The target is a cupin 2 conserved barrel domain-containing protein from Alphaproteobacteria, possibly one domain of a longer chain.

Target sequence: MELLEIYADADGETHFRRTEIEMELHDFAPPSQPINISKETASTSSLFLSAPPGWDEDFHPTPRKQLAVVLGGKATISVSDGDVIDVEPGNFLLLNDQDSKGHLTQVQGSENATFLLVGWVD

The starting design is a 93-residue helical minibinder: MREELRRELREMLREVSERSGEEAREFIKRNAYRFVKFFSRLSKFLRKEDEELGNRIFIKGLYATRDAKNSDDPAAVEAFKEFLRDLLELLSQ

In silico complex, binder last:
Amino acid sequence: MELLEIYADADGETHFRRTEIEMELHDFAPPSQPINISKETASTSSLFLSAPPGWDEDFHPTPRKQLAVVLGGKATISVSDGDVIDVEPGNFLLLNDQDSKGHLTQVQGSENATFLLVGWVD
Amino acid sequence: MREELRRELREMLREVSERSGEEAREFIKRNAYRFVKFFSRLSKFLRKEDEELGNRIFIKGLYATRDAKNSDDPAAVEAFKEFLRDLLELLSQ
């Protein structure tokens, strides 16, 4: 399973990278059959965010390392190196660009983009 | 504000146009952050009267920058310059 990540380099420039989430067969919910799961990641808090078009007008770093899951709408996400991706419901990414040039989220179309944010503890 | 934005656009176009091939691509790459922040400011200005236009111009600027810095095809740099020319024309009206 692939994890898209926004990270900051030593100069504070931000980039995308892709890593693999390792999955392992586990007896997670007996009496159901074993199922593939990832290692558990500790988390701090979670919140829901609903961003209208035009909400985000400038680059900003994540306030904390966090997983962002798109629940509704569509957006583009830009990093300071000029790369851009599109995101839609079911897409997710790890925001790991604290204290950097950051990233920018532009909501597409006229509908709000909605996200679940989950604090990520290594 | 309109005149300041036009002046910056002319400068950006001049800077890219005085370079060619890989030099132009590398210049856009080094300046991608500056260009995207400019498109953000331009979008904010345009949204005061036409919210959808402002948002569309911002997204087009993001894609034009990404494509120009990442493509070996010289057409990507030319498309970036043409986008800047279109914006200059827009701001002259």

The site spans target strand residues, including Thr76, Asp83, Val84, Asp86, Leu104 and Gln106, and loops bearing Glu57, Asp58, Phe59, Ser80 and Asp81. None of these binders has been made or tested, so structures and outcomes alike are predictions. Each trial mutates the reference, the best binder so far.

## Trial 1

Q: What happens with phenylalanine in place of both Leu62 and Tyr63, in helix 3?

A: The variant ranks far worse, with no reliable binding pose. In the reference, Leu62 only grazes the target, while Tyr63 packs against target Thr76 and Val84 and hydrogen-bonds to its Asp86. Losing that hydroxyl or crowding position 62 could be responsible.

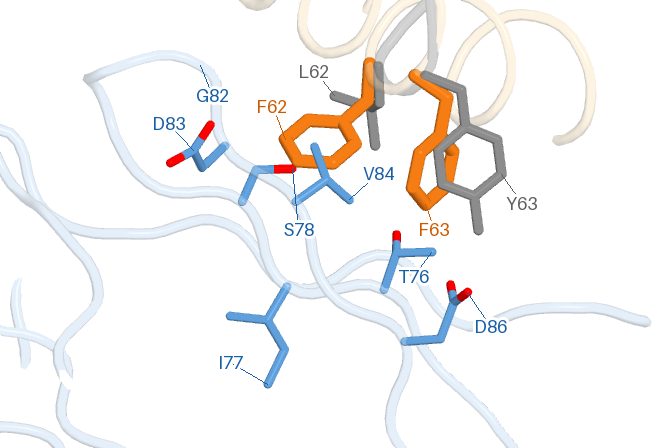
Phe62 and Phe63 overlaid on the earlier pose near target Thr76, Val84 and Asp86, with old side chains gray, new ones orange and target residues blue. Here and below, any dashes link polar atoms that lie close in one sampled model; only those that persist from model to model count as bonds in the text.

## Trial 2

Q: How does leucine in place of Ala32 (helix 2) fare with arginine in place of Lys69 (helix 3)?

A: The pair scores below the reference. The pose shifts, and Leu32 reaches target Phe59. Lys69 held target Asp81, Gly82 and Asp83, salt-bridging the last; arginine instead meets target Ser78 and Val84. Keeping a positive charge thus need not preserve a salt bridge.

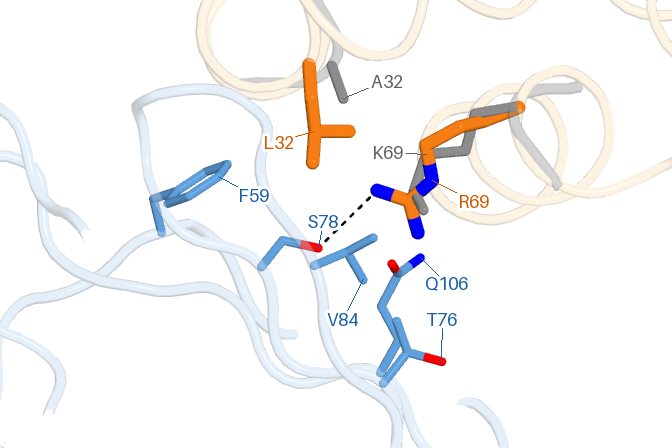
Leu32 and Arg69 near target Phe59, Ser78 and Val84, with the old binder overlaid on the new pose.

## Trial 3

Q: What about lysine in place of Arg47 (helix 2), arginine in place of Tyr63 and lysine in place of Ala76 (helix 4)?

A: This is computed to be highly unfavorable, and no dependable pose emerges. Arg47 salt-bridged target Glu57, while Ala76 had no steady contact. Removing Tyr63's ring is a plausible cause, though not isolated.

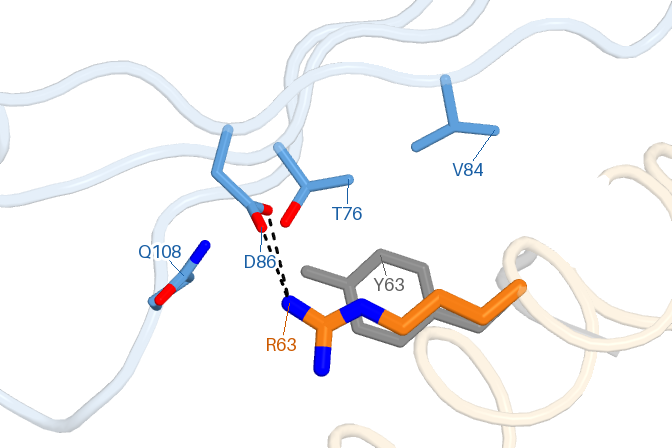
Arginine in place of Tyr63, with target Thr76, Val84 and Asp86.

## Trial 4

Q: How do valine in place of Arg47 and, in helix 3, threonine in place of Ile59 and tryptophan in place of Arg66 perform?

A: They come out far behind in the prediction, without a trustworthy pose. Ile59 packed against target Gln106 and Gln108; Arg66 lay on target Val84 and hydrogen-bonded to its backbone. Smaller threonine and rigid tryptophan may fit these roles poorly.

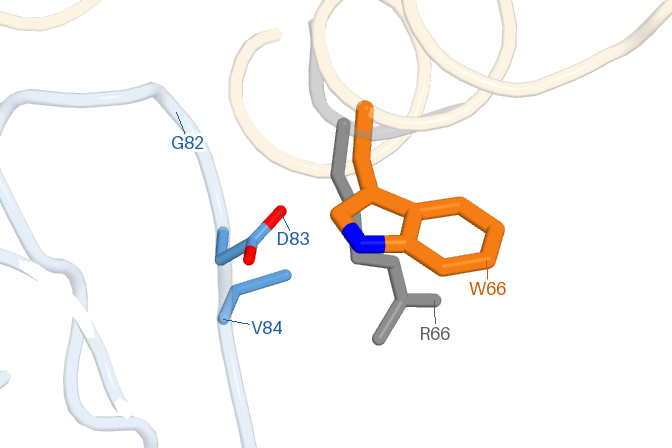
Tryptophan in place of Arg66, with target Gly82, Asp83 and Val84.

## Trial 5

Q: What follows from glutamate in place of Lys37 (helix 2), valine in place of Leu62 and alanine in place of Arg66?

A: The set scores far below the reference, and its placement is uncertain. Lys37 salt-bridged target Asp58, which glutamate might repel, and alanine cannot supply Arg66's side-chain hydrogen bond. The individual effects cannot be separated.

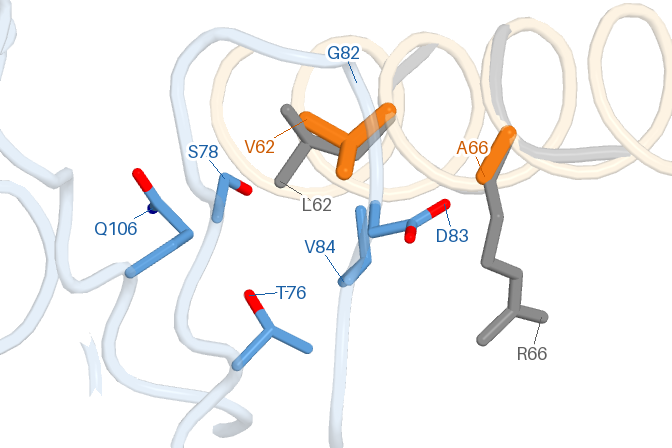
Val62 and Ala66 overlaid on the earlier pose near target Thr76, Ser78 and Val84.

## Trial 6

Q: What does valine in place of Thr65, in helix 3, do?

A: It ranks better and becomes the reference. Threonine had no steady target contact, and valine just brushes target Gly82, while Arg47 stops packing against target Glu57. These contacts hardly explain the gain; replacing a hydroxyl with a methyl may suit the binder's own packing.

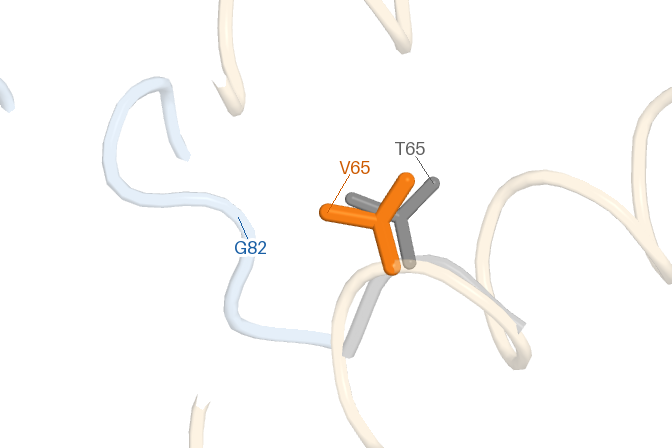
Valine in place of Thr65, with target Gly82.

## Trial 7

Q: What is the effect of leucine in place of Tyr33, in helix 2?

A: It is expected to reduce affinity. Tyrosine packed against target Phe59, Ser80 and Lys101, with a backbone hydrogen bond to Ser80. Leucine loses that bond and the Lys101 contact, and Lys37's salt bridge also goes. A broad ring probably covers this patch better.

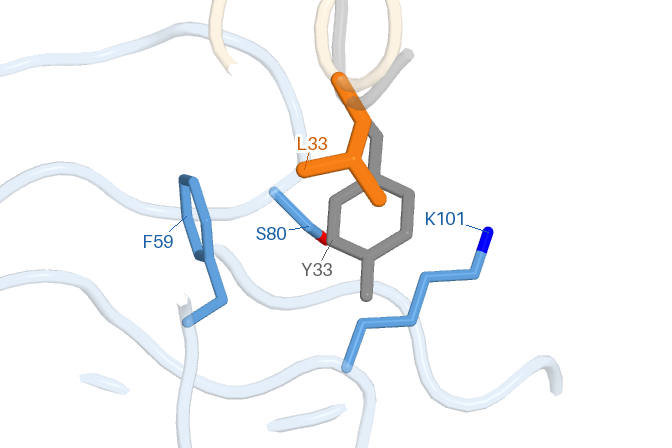
Leucine in place of Tyr33, with target Phe59, Ser80 and Lys101.

## Trial 8

Q: How does serine in place of Arg47 compare?

A: It ranks about level, so the reference stays. The salt bridge to target Glu57 disappears, and binder Lys44 takes over from Ser40 in hydrogen-bonding to that residue's backbone. Arg47's bridge appears dispensable.

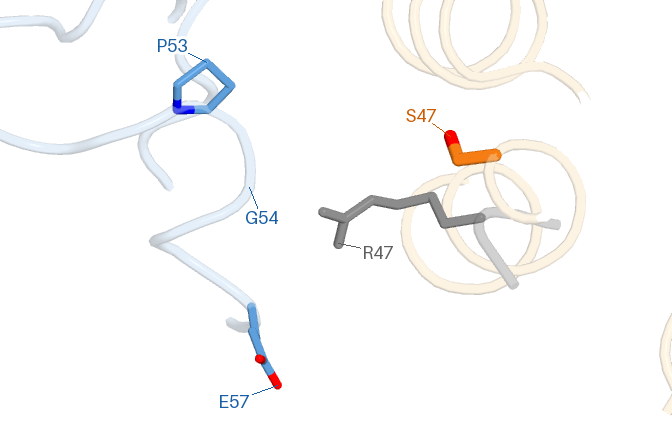
Serine in place of Arg47, with target Pro53, Gly54 and Glu57.

## Trial 9

Q: What about glutamate in place of Arg47 with histidine in place of Tyr63?

A: The combination is computed to be unfavorable. Glu47 has no steady contact. His63 keeps the hydrogen bond to target Asp86 but loses the packing on target Thr76 and Val84, although binder Leu62 now meets Thr76. Since serine was tolerated at 47, the smaller ring is the likelier cause.

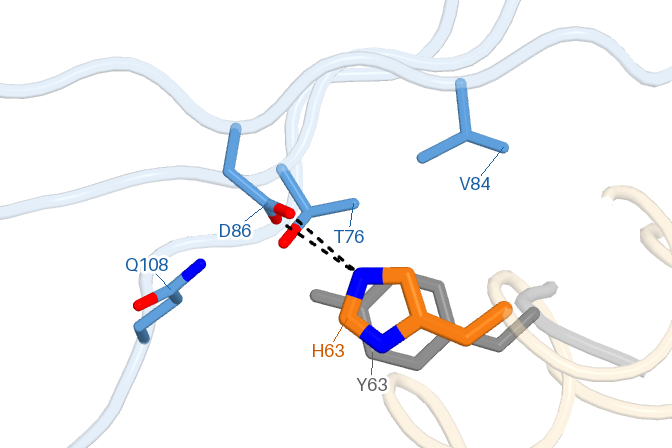
Histidine in place of Tyr63, with target Thr76, Val84 and Asp86.

## Trial 10

Q: How do isoleucine in place of Leu9 (helix 1), aspartate in place of Asn70 (helix 3) and tyrosine in place of Phe83 (helix 4) fare?

A: They rank worse. Binder positions 9 and 83 make no steady target contact before or after. Asn70 hydrogen-bonded to target Asp83, whereas aspartate sets a like charge beside it. Repulsion is plausible, though effects on the fold remain possible.

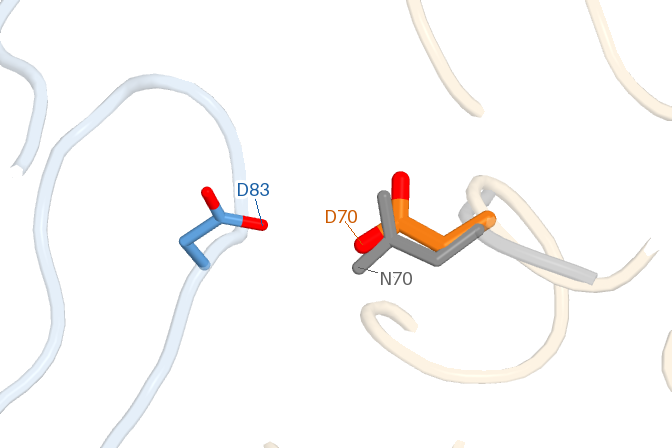
Aspartate in place of Asn70, with target Asp83.

## Trial 11

Q: What happens with histidine in place of Lys37, serine in place of Phe58 (helix 3) and leucine in place of Lys69?

A: The variant falls far behind in the prediction, with no credible pose. Both lysines salt-bridged target aspartates, and Phe58 packed against target Leu104 and Gln106. Shedding two charges and a ring together may remove too much support.

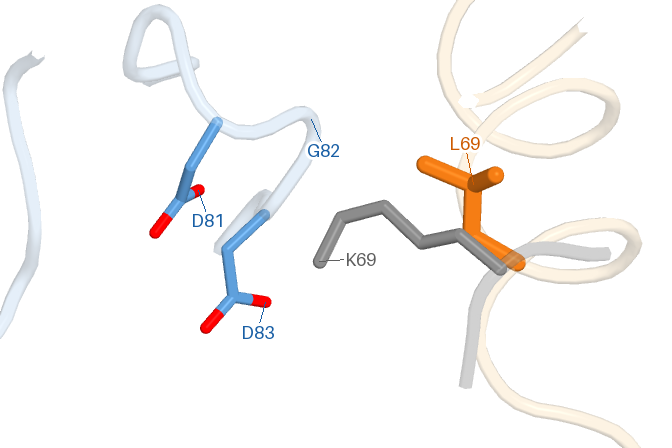
Leucine in place of Lys69, with target Asp81, Gly82 and Asp83.

## Trial 12

Q: What comes of glutamine in place of Val36 and asparagine in place of Ser40, both in helix 2?

A: The pair is expected to enhance affinity and is carried forward. Gln36 keeps valine's packing on target Phe59 and adds a hydrogen bond to the backbone of target Val79. Position 40 trades its bond to target Glu57's backbone for one to target Asp58. Tyr63 also bonds to target Gln108, while Arg47's salt bridge lapses. The longer amides seem to reach polar partners well, but neither is tested alone.

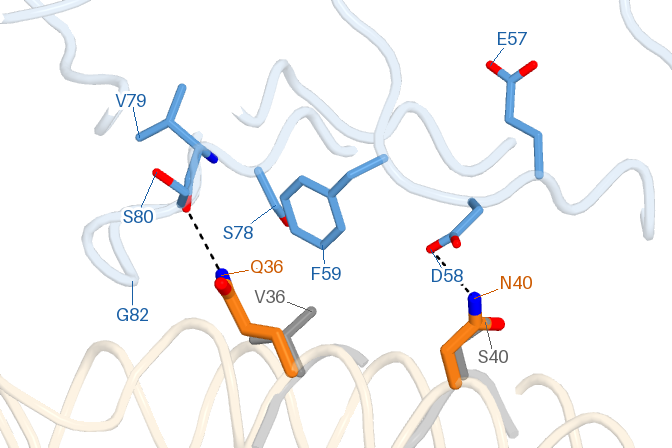
Gln36 and Asn40 in place of valine and serine, with target Asp58, Phe59 and Val79.

## Trial 13

Q: How do phenylalanine in place of Tyr33, lysine in place of Asn40 and arginine in place of Phe58 compare?

A: They score below the reference. Phe33 retains tyrosine's packing partners, Lys40 salt-bridges target Asp58, and Arg58 salt-bridges target Asp56 while still touching target Leu104 and Gln106. Tyr63 loses its bond to target Gln108. The contacts leave the drop largely unexplained, but extra salt bridges are no guarantee.

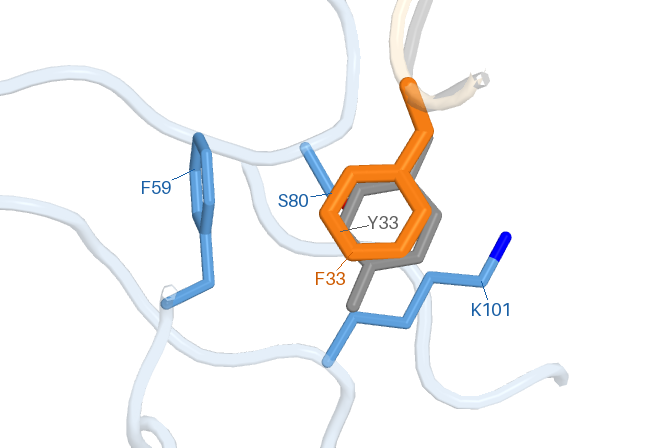
Phenylalanine in place of Tyr33, with target Phe59, Ser80 and Lys101.

## Trial 14

Q: What about glutamine in place of Lys37, lysine in place of Arg47 and glutamate in place of Arg56 (helix 3)?

A: The set is computed to be favorable and becomes the reference. Gln37 gives up the salt bridge to target Asp58 and only skims target Phe59; Lys47 and Glu56 have no steady contact. Binder Ile59 gains packing on target Thr76, while Tyr63's bond to target Gln108 goes. No clear cause emerges, but Lys37's bridge is evidently not required.

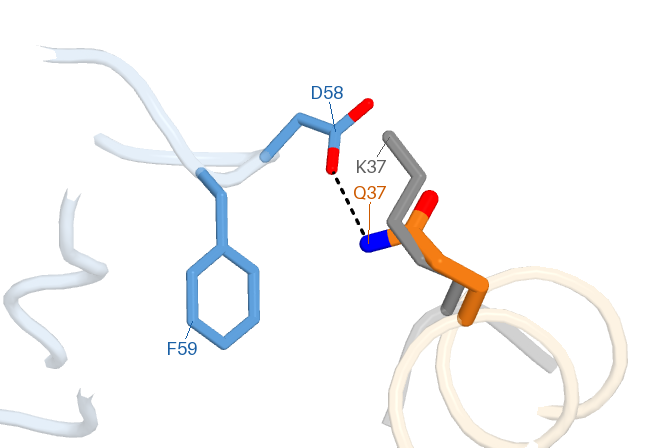
Glutamine in place of Lys37, with target Asp58 and Phe59.

## Trial 15

Q: What does threonine in place of Phe58 do?

A: It comes out behind in the prediction. Threonine still touches target Gln106 but no longer Leu104, which binder Leu62 now meets, and binder Ile59 loses target Thr76. The large nonpolar ring probably fills this spot better.

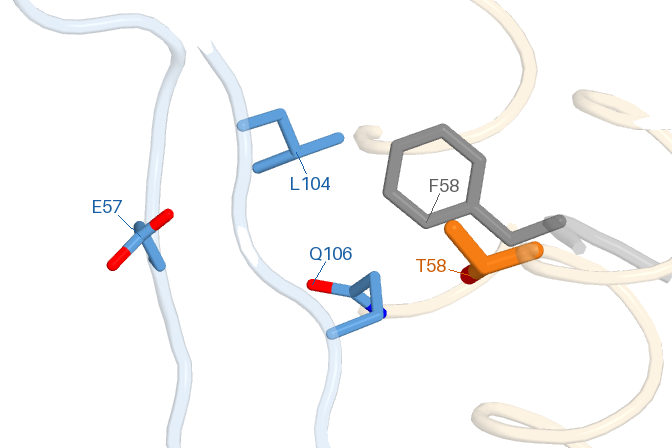
Threonine in place of Phe58, with target Glu57, Leu104 and Gln106.

## Trial 16

Q: How do glutamate in place of Arg10 and glycine in place of Met12, both in helix 1, fare with arginine in place of Tyr63?

A: They rank far worse. Positions 10 and 12 have no steady target contact, though glycine could weaken the helix. Arg63 salt-bridges target Asp86 but loses tyrosine's packing on target Thr76 and Val84, and binder Ile59 also leaves Thr76. Charge pairing seems a poor substitute for the ring.

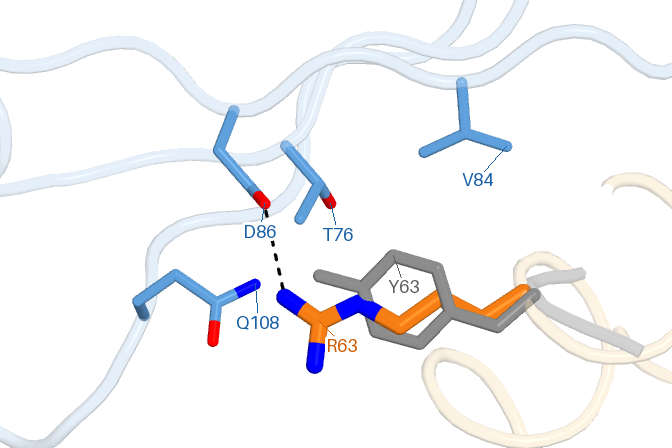
Arginine in place of Tyr63, with target Thr76, Val84 and Asp86.

## What the predictions favor

The best design, from trial 14, carries Gln36, Gln37, Asn40, Lys47, Glu56 and Val65. It ranks far better than the start, with a confidently predicted interface.

Final sequence: MREELRRELREMLREVSERSGEEAREFIKRNAYRFQQFFNRLSKFLKKEDEELGNEIFIKGLYAVRDAKNSDDPAAVEAFKEFLRDLLELLSQ

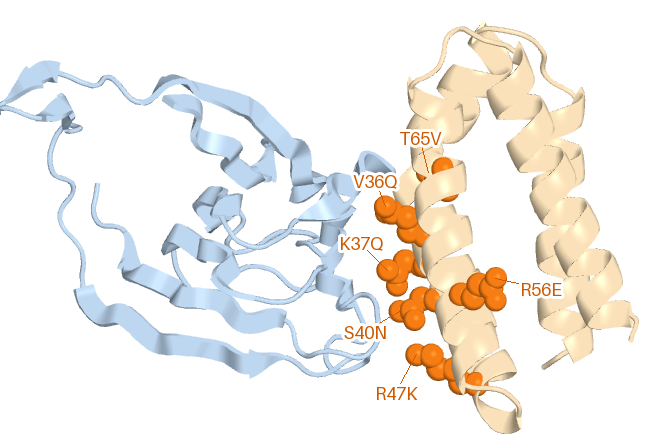
The final complex, with the target pale blue, the binder pale orange and side chains differing from the start as orange spheres.

In helix 2, the predictions favor an aromatic ring at 33 against target Phe59, Ser80 and Lys101. They also favor amides at 36 and 40, bonding to target Asp58 and the backbones of target Val79 and Glu57. Salt bridges from binder positions 37 and 47 appear optional.

In helix 3, they favor phenylalanine at 58 over target Leu104 and Gln106, valine at 65, and tyrosine at 63, which combines packing on target Thr76 and Val84 with a hydrogen bond to Asp86. Every variant replacing Tyr63 ranks worse, though each carries other mutations. Ile59 packs on target Thr76, and the hydrogen-bond donors Arg66, Lys69 and Asn70 line the target's edge from Asp81 to Val84; these too are changed only in combination.

The predictions argue against shrinking the rings at 33, 58 and 63 and, more tentatively, against putting an acid beside target Asp83 or trading packing for extra salt bridges.